Student: A tryptophan on a target helix marks the site where this nanobody is modelled on the ribosomal N-acetyltransferase YdaF from Betaproteobacteria.

The target sequence is: MNPILLDFPDEITTKRLIIRCPRSGDGLAMHEAKTESIQQLRQFPASLPWAMHEPTADDAEIFCRQSHADFMSRSNLNMLVFLKETGQFVGASGLHRIDWEIPKFEIGYWCRTSLHGHGLITEAVSALSQFAFEHLKAKRLEIIADDLNTASWRVAEKAGFELEGILKNERSDPDGTLRNTRIYARTA

The starting nanobody is: QVQLVETGGGLVQPGGSLRLSCTASGYTFDNYIDNWVRQAPGKGLEWLSGINLDSTTIYYVDSVKGRFTISRDNAKNTLYLQMNSLQPDDTAVYFCARSENLEGAAFQRVYWGQGTQVTVSS

A model of the two together, with the target as the first chain:
Amino acid sequence: MNPILLDFPDEITTKRLIIRCPRSGDGLAMHEAKTESIQQLRQFPASLPWAMHEPTADDAEIFCRQSHADFMSRSNLNMLVFLKETGQFVGASGLHRIDWEIPKFEIGYWCRTSLHGHGLITEAVSALSQFAFEHLKAKRLEIIADDLNTASWRVAEKAGFELEGILKNERSDPDGTLRNTRIYARTA
Amino acid sequence: QVQLVETGGGLVQPGGSLRLSCTASGYTFDNYIDNWVRQAPGKGLEWLSGINLDSTTIYYVDSVKGRFTISRDNAKNTLYLQMNSLQPDDTAVYFCARSENLEGAAFQRVYWGQGTQVTVSS
């Protein structure tokens, strides 16, 4: 079946969160969160190159509108994470590198720095995983992280993902520093 | 094997110009962004400019806007950076980088070239 014909929700509600497809007008909130968080995001240039660009409000709005179009075309399922009670932007989480024939998805995420340490992204990743299994009939979900990015792979473990391997010397930074890559998965 | 090879670096006087080239070979992602990144002596990486496959999305960092121009020739699988009005603080190793175009993902693959030295000095 062509995935553009698949019907599934574009919003997920949890205890504390609304996780939804980006919309026109979301760019300002995303820009503010990226600006607050940019120094922490830039710690991993080999795996988060998008964070290396100087953030602008126009770029964030373009991202939100393009991500909405990608969601509707089923090519990439970016979602934004908001606090349910206040509407505050928390970060992003989504399903990427989609193979609709299996189906298999990679989960990505980041959380604005001021909201770290409250389990919010773990809650979002857990909900997005359940959504992928129930609505998208996923057979495999992956999380891939730099071995040194402890915060990122701790989220995977807390969300019930199993470590399948650590690929040693799998990537290099521009200065020649070798990096290890962790592969986590959940399967159905 | 994916390889990126930079050429065109060298010594130039202040106010001068250089054109850098980066030729890619091997298979990479279908959906990627090509970037120029520099590292000045003793400093961190500075991401200067990027361009997508069909050249419809181009960005520049403020410090190079109006002086540097990114472009590509897809028939030659080659990325370019035209650098004009060079100043001593543009002295750096310049790298090309090819990255997945998955903004918001927690992990994206990046392939790096080995770099080419640009020195701006009288």

How do they meet?

Tutor: None of these binders has been made or tested, so structures and outcomes alike are predictions. Numbering is sequential along each chain, not by an antibody scheme. The binder's CDR3 loop makes most of the contacts, reaching that tryptophan, Trp50, along with target Ser47, Pro49, Arg97 and Arg171. CDR2 and the framework supply the rest.

Student: What does Ala105Thr in CDR3 do?

Tutor: It is predicted to be tolerated, ranking about the same. Alanine's backbone hydrogen bond to target Trp50 gives way to a hydrogen bond with target His96 and packing against Ala92 and Gly108. The exchange appears even, and Ala105 stays.

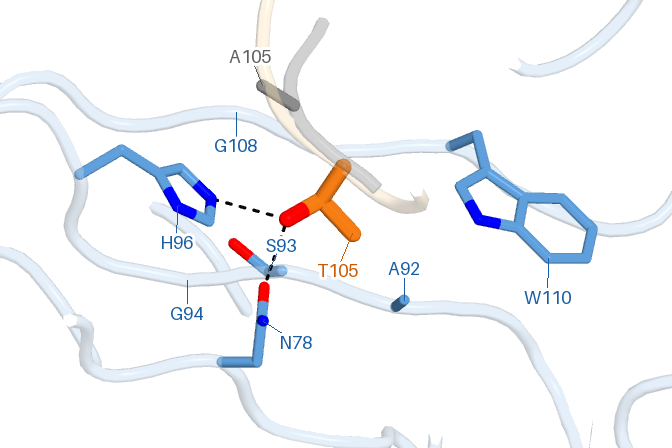
Ala105Thr, with the old side chain gray, the new one orange, and target residues including Ala92, His96 and Gly108 blue. Each close-up shows one of several predicted models, with close polar atoms joined by dashes; the text follows the consensus of the predictions, so the two can differ.

Student: And Leu102Gln?

Tutor: That variant ranks worse. Leucine rests against target Arg97, and with glutamine the binder has no reliable placement. A polar amide may suit the arginine's hydrocarbon stem less well.

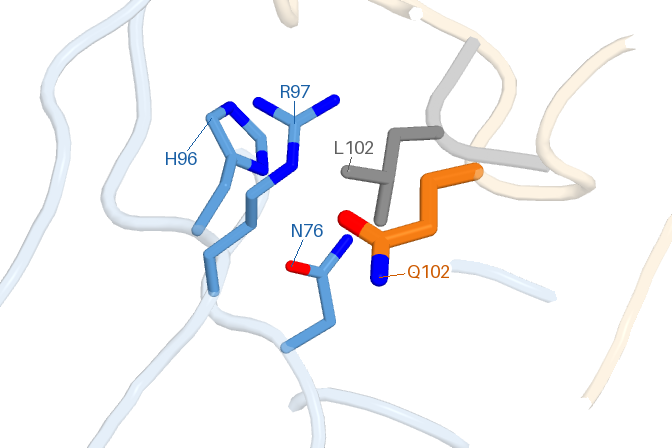
Leu102Gln beside target Asn76, His96 and Arg97.

Student: What about Glu100Gln + Gln108Tyr?

Tutor: The pair is predicted to weaken binding. Binder Glu100 forms a salt bridge with target Arg97, while binder Gln108 pairs backbones with target Ser47 and touches Pro49. No convincing complex emerges for the variant; lost charge or added bulk could be responsible.

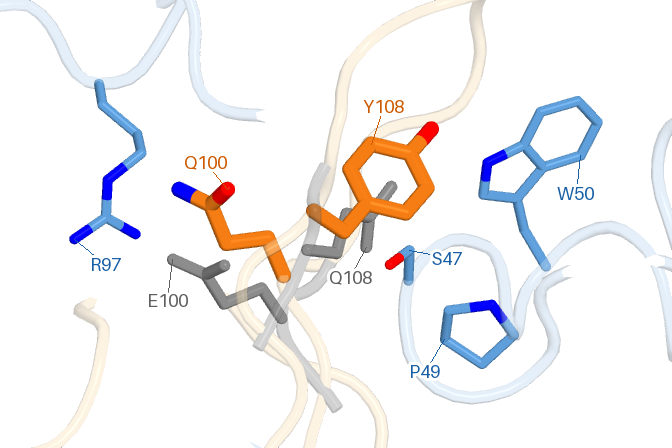
Glu100Gln + Gln108Tyr with target Ser47, Pro49, Trp50 and Arg97.

Student: How does Val110Phe fare?

Tutor: It is predicted to bind worse. The binder's valine sits against target Ala46 and Pro49, and phenylalanine leaves the binding mode uncertain. There may be too little room for a ring.

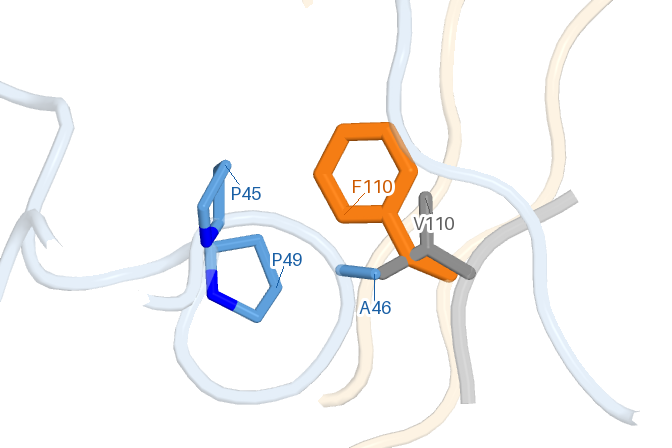
Val110Phe near target Pro45, Ala46 and Pro49.

Student: What happens with Gly104Ile + Ala106Pro + Phe107Ile + Gln108Pro?

Tutor: The set is predicted to be damaging, and its placement is unresolved. Binder Gly104 and Ala106 only graze the target, but Phe107 lies against target Ser47, Ile144, Ala145 and Arg171. Proline lacks a backbone NH, so at binder position 108 it might disrupt pairing with target Ser47, though no substitution can be singled out.

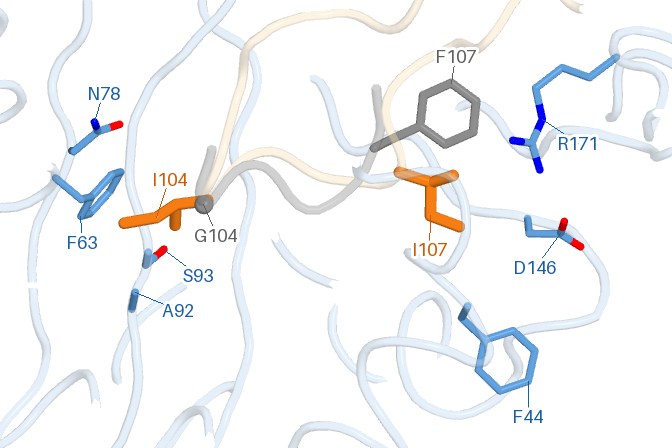
Phe107Ile and Gly104Ile amid target Phe44, Phe63, Asn78 and Arg171.

Student: And Glu103Arg + Gln108Ala?

Tutor: This is predicted to strengthen binding and becomes the best design so far. Glutamate only leans on target Phe63. Arginine keeps that contact, hydrogen-bonds to target Gln66 and forms a salt bridge with Asp70, while backbone hydrogen bonds reach target Asn76 and Asn78. A long, positive side chain plausibly suits this helix and its acidic residue. Binder Ala108 retains glutamine's contacts and adds a backbone hydrogen bond to target Arg171.

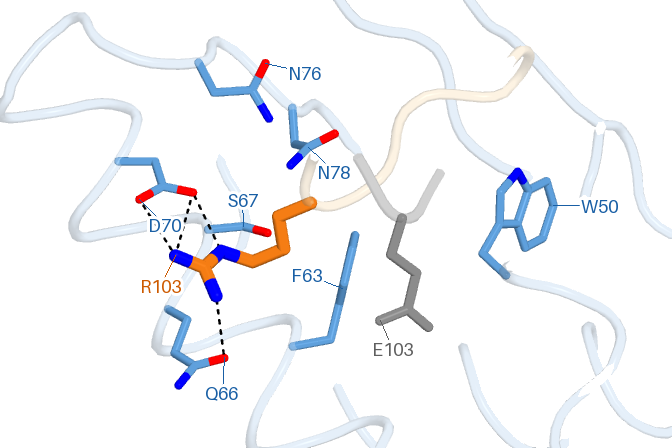
Glu103Arg with target Phe63, Gln66, Asp70, Asn76 and Asn78.

Student: From there, what does Leu102Tyr + Ala105Asn + Phe107Ser + Ala108Tyr do?

Tutor: It ranks far worse, with no dependable arrangement to inspect. Serine removes the ring lying against target Ile144 and Arg171, while the tyrosines add bulk where smaller residues meet target Arg97 and Pro49. Any of these could contribute, as could the asparagine near target Trp50.

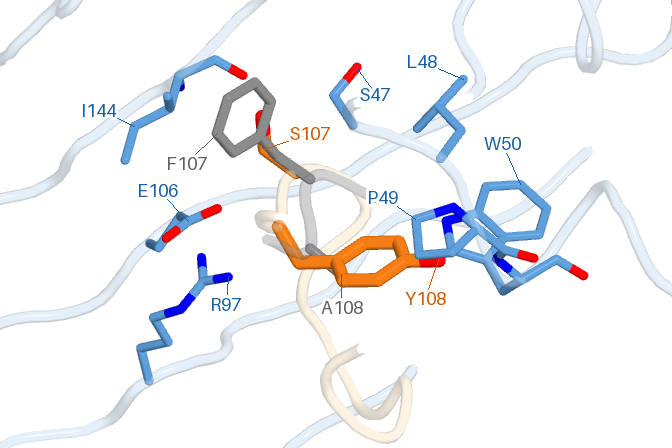
Phe107Ser and Ala108Tyr laid onto the earlier design's pose, with target Ser47, Pro49, Arg97 and Ile144.

Student: What about Ala108Gln alone?

Tutor: Restoring glutamine is predicted to be advantageous, and it is carried forward. Both residues contact target Ser47, Pro49 and Arg171, so local contacts don't explain the gain, although binder Arg103 now also touches target Ser67. The best design so far differs from the start only by Glu103Arg, which isolates the arginine's benefit.

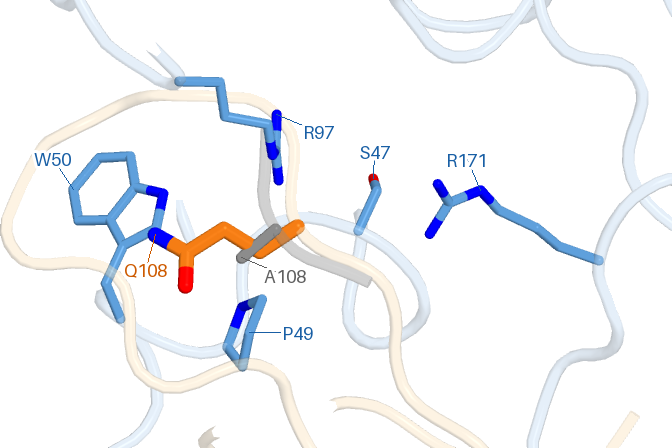
Ala108Gln beside target Ser47, Pro49 and Arg171.

Student: How does Arg103Gly + Ala106Pro + Arg109Lys + Val110Ile compare?

Tutor: It is predicted to bind far worse. Glycine keeps the backbone bonds to target Asn76 and Asn78 but loses arginine's contacts with Phe63, Gln66, Ser67 and Asp70. The other substitutions preserve most of their interactions, including the salt bridge from binder position 109 to target Glu170. Losing Arg103 is therefore the likeliest cause, though it isn't isolated.

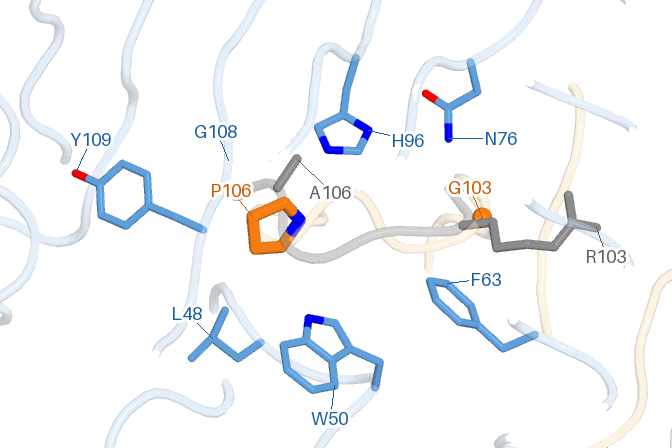
Arg103Gly and Ala106Pro with target Trp50, Phe63, Asn76 and His96.

Student: And Asn35Arg + Leu102Val + Ala105Ile + Phe107Leu?

Tutor: Together they are predicted to weaken binding greatly. In CDR1, Arg35 reaches target Pro49, and binder Ile105 extends alanine's packing on target Trp50 and Tyr109 to neighbors including Trp110. However, valine scarcely reaches target Arg97, and the new leucine gives up target Ala145, Asp146 and Thr181. Added contacts in one place do not guarantee a better interface.

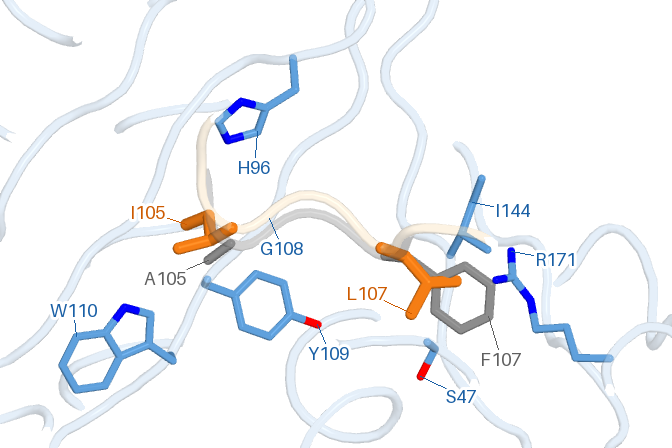
Phe107Leu and Ala105Ile among target Ser47, Tyr109, Trp110, Ile144 and Arg171.

Student: What comes of Tyr59Lys + Gly104Phe + Ala105Met + Phe107Pro?

Tutor: This variant ranks far better and becomes the best design so far. In CDR2, lysine trades tyrosine's contacts with target His53 for a salt bridge to target Asp59. Binder Phe104 lies against target His96 and Arg97, where glycine offers little, although binder Leu102 loses its hold on both.

Binder Met105 reaches target Met30, Lys34, Trp50, Phe63 and Trp110, a largely hydrophobic pocket that should suit a flexible, nonpolar chain. Binder Pro107 exchanges phenylalanine's broad packing for target Leu48, keeps the backbone bond to target Arg97, and may stiffen the loop. The credit belongs to the four together.

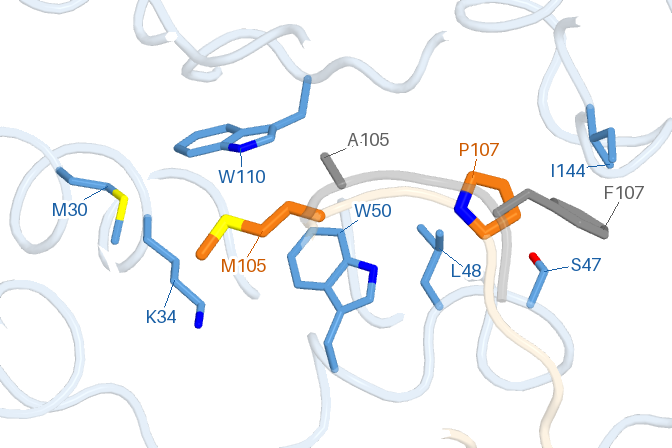
Phe107Pro and Ala105Met with target Met30, Lys34, Leu48, Trp50 and Trp110.

Student: What does Val110Tyr do to that design?

Tutor: It is predicted to be very damaging. Tyrosine keeps target Pro49 but loses Ala46, and binder Met105 slips away from target Met30, Lys34 and Trp50. As with phenylalanine, the ring seems too large, and here its effect appears to travel along CDR3.

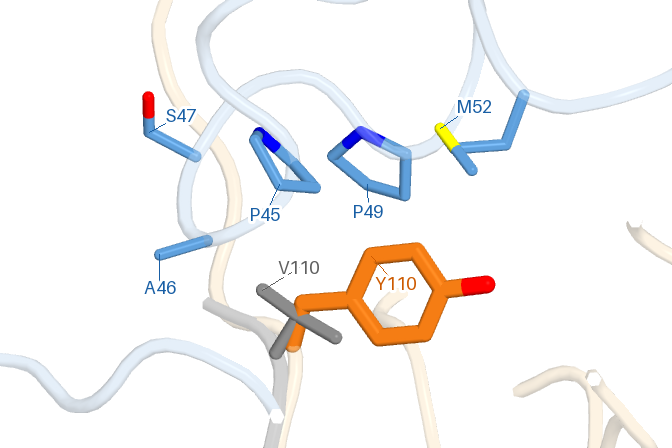
Val110Tyr near target Ala46, Pro49 and Met52.

Student: And Asp54Ile + Arg103Tyr + Met105Ala + Pro107Phe?

Tutor: That ranks far worse, and the binder shifts on the target. Tyrosine touches target Phe63 and Asn78 but loses the bonds to Gln66 and Asp70, while alanine is too short to fill methionine's pocket. Phenylalanine regains target Ile144, Ala145 and Arg171, apparently without compensating. Binder position 54, in CDR2, has no persistent contact either way.

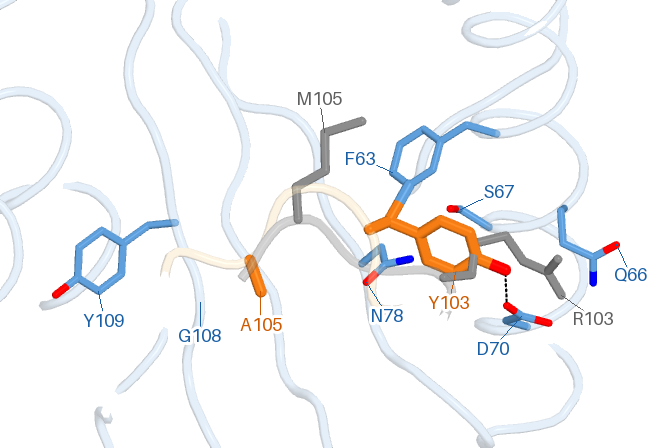
Arg103Tyr and Met105Ala with target Phe63, Gln66, Asp70 and Tyr109.

Student: How about Phe104Tyr?

Tutor: It is predicted to be tolerated, with no clear gain, so Phe104 stays. Both rings rest on target His96 and Arg97, and tyrosine also reaches Asn76. Binder Met105 loses target Lys34 but picks up other contacts. The hydroxyl seems to fit without adding much.

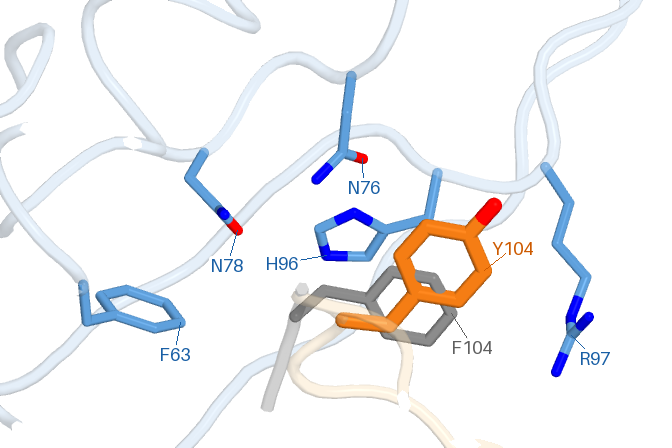
Phe104Tyr beside target Asn76, His96 and Arg97.

Student: What about Glu100Gln + Phe104Leu + Ala106Val + Val110Trp?

Tutor: The variant is predicted to bind much worse and cannot be placed with confidence. It removes the charge paired with target Arg97 and the ring against His96, and enlarges the alanine beside target Gly108. Tryptophan at binder position 110 fits the earlier trouble with rings there, but the causes can't be separated.

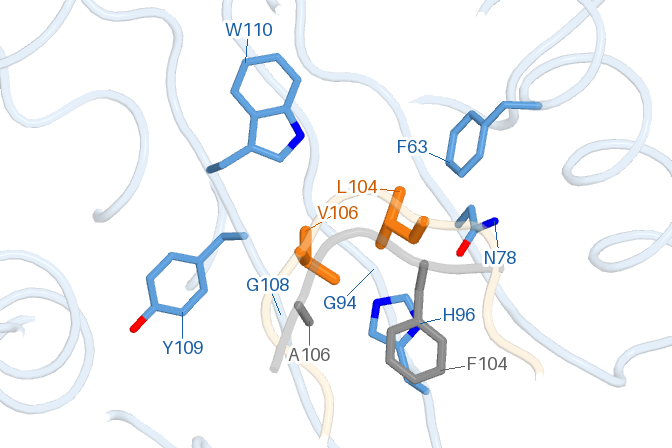
Phe104Leu and Ala106Val among target Phe63, His96, Gly108 and Tyr109.

Student: And Phe104Trp + Ala106Ser + Gln108Asp + Arg109Tyr?

Tutor: These are predicted to weaken binding sharply, leaving no trustworthy structure. Tyrosine cannot reproduce binder Arg109's salt bridge to target Glu170, and aspartate puts a charge where glutamine meets target Pro49 and Trp50. Both are plausible costs, as is crowding around target His96.

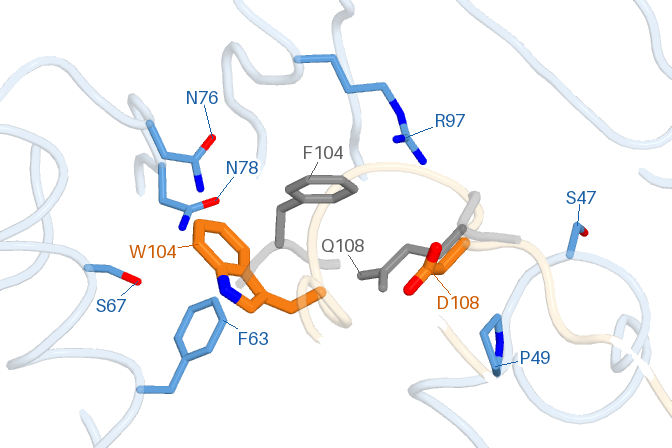
Phe104Trp and Gln108Asp laid onto the earlier design's pose, with target Ser47, Pro49, Phe63 and Arg97.

Student: How does Lys59Tyr + Arg103Tyr + Met105Ser + Pro107Phe fare?

Tutor: It ranks far worse, with the binder sitting differently. Binder Tyr59 recovers target His53, and binder Phe107 recovers the surface around target Ile144. But the salt bridges to target Asp59 and Asp70 disappear, and small, polar serine hardly meets the target. Those losses probably outweigh the restored contacts.

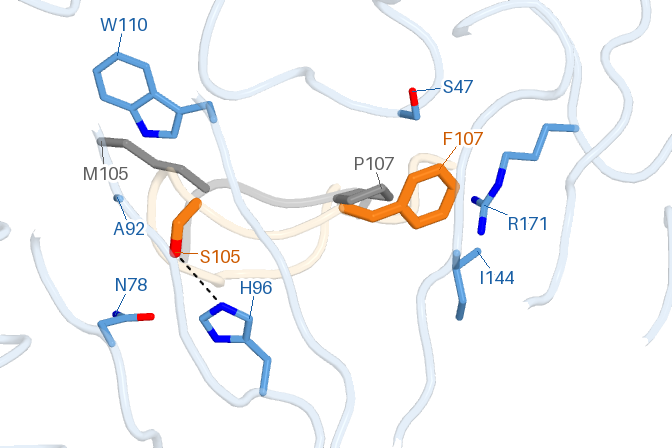
Pro107Phe and Met105Ser with target Ser47, His96, Trp110, Ile144 and Arg171.

Student: Which design is best overall?

Tutor: The one carrying Tyr59Lys + Glu103Arg + Gly104Phe + Ala105Met + Phe107Pro. It is predicted to bind far better than the start, with a confidently modelled interface.

Its sequence is: QVQLVETGGGLVQPGGSLRLSCTASGYTFDNYIDNWVRQAPGKGLEWLSGINLDSTTIKYVDSVKGRFTISRDNAKNTLYLQMNSLQPDDTAVYFCARSENLRFMAPQRVYWGQGTQVTVSS

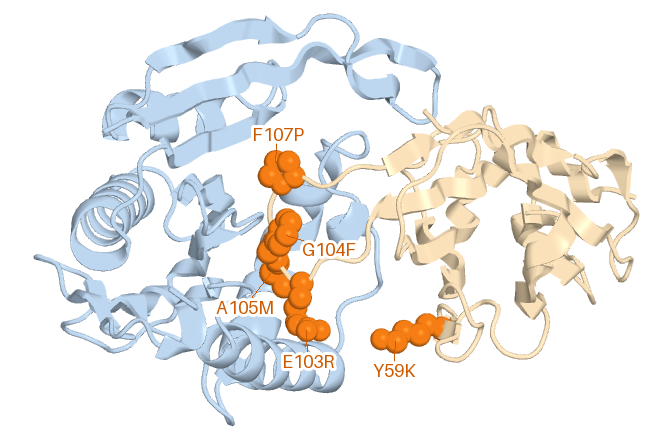
The whole final complex, with the target pale blue, the binder pale orange, and side chains that differ from the start as orange spheres.

Student: So what does this target want from a binder?

Tutor: The predictions favor a CDR3 combining complementary charges with fitted hydrophobic packing. The clearest case is arginine at binder position 103, facing target Gln66 and Asp70. Binder Glu100 and Arg109 pair with target Arg97 and Glu170, respectively, while framework Leu45, Phe95 and Trp112 gather around target Pro174.

As a group, the predictions also favor lysine at 59 opposite target Asp59, an aromatic ring at 104 against target His96 and Arg97, methionine at 105 in the pocket by target Trp50, and proline at 107. Phenylalanine and tyrosine serve about equally at 104. Glutamine is preferred to alanine at 108, where the backbone pairs with target Ser47.

They argue against replacing the binder's compact Val110 with a ring and, at least in the starting design, against glutamine at 102. Combinations that remove salt bridges or shrink Met105 also rank poorly, even when they gain contacts elsewhere.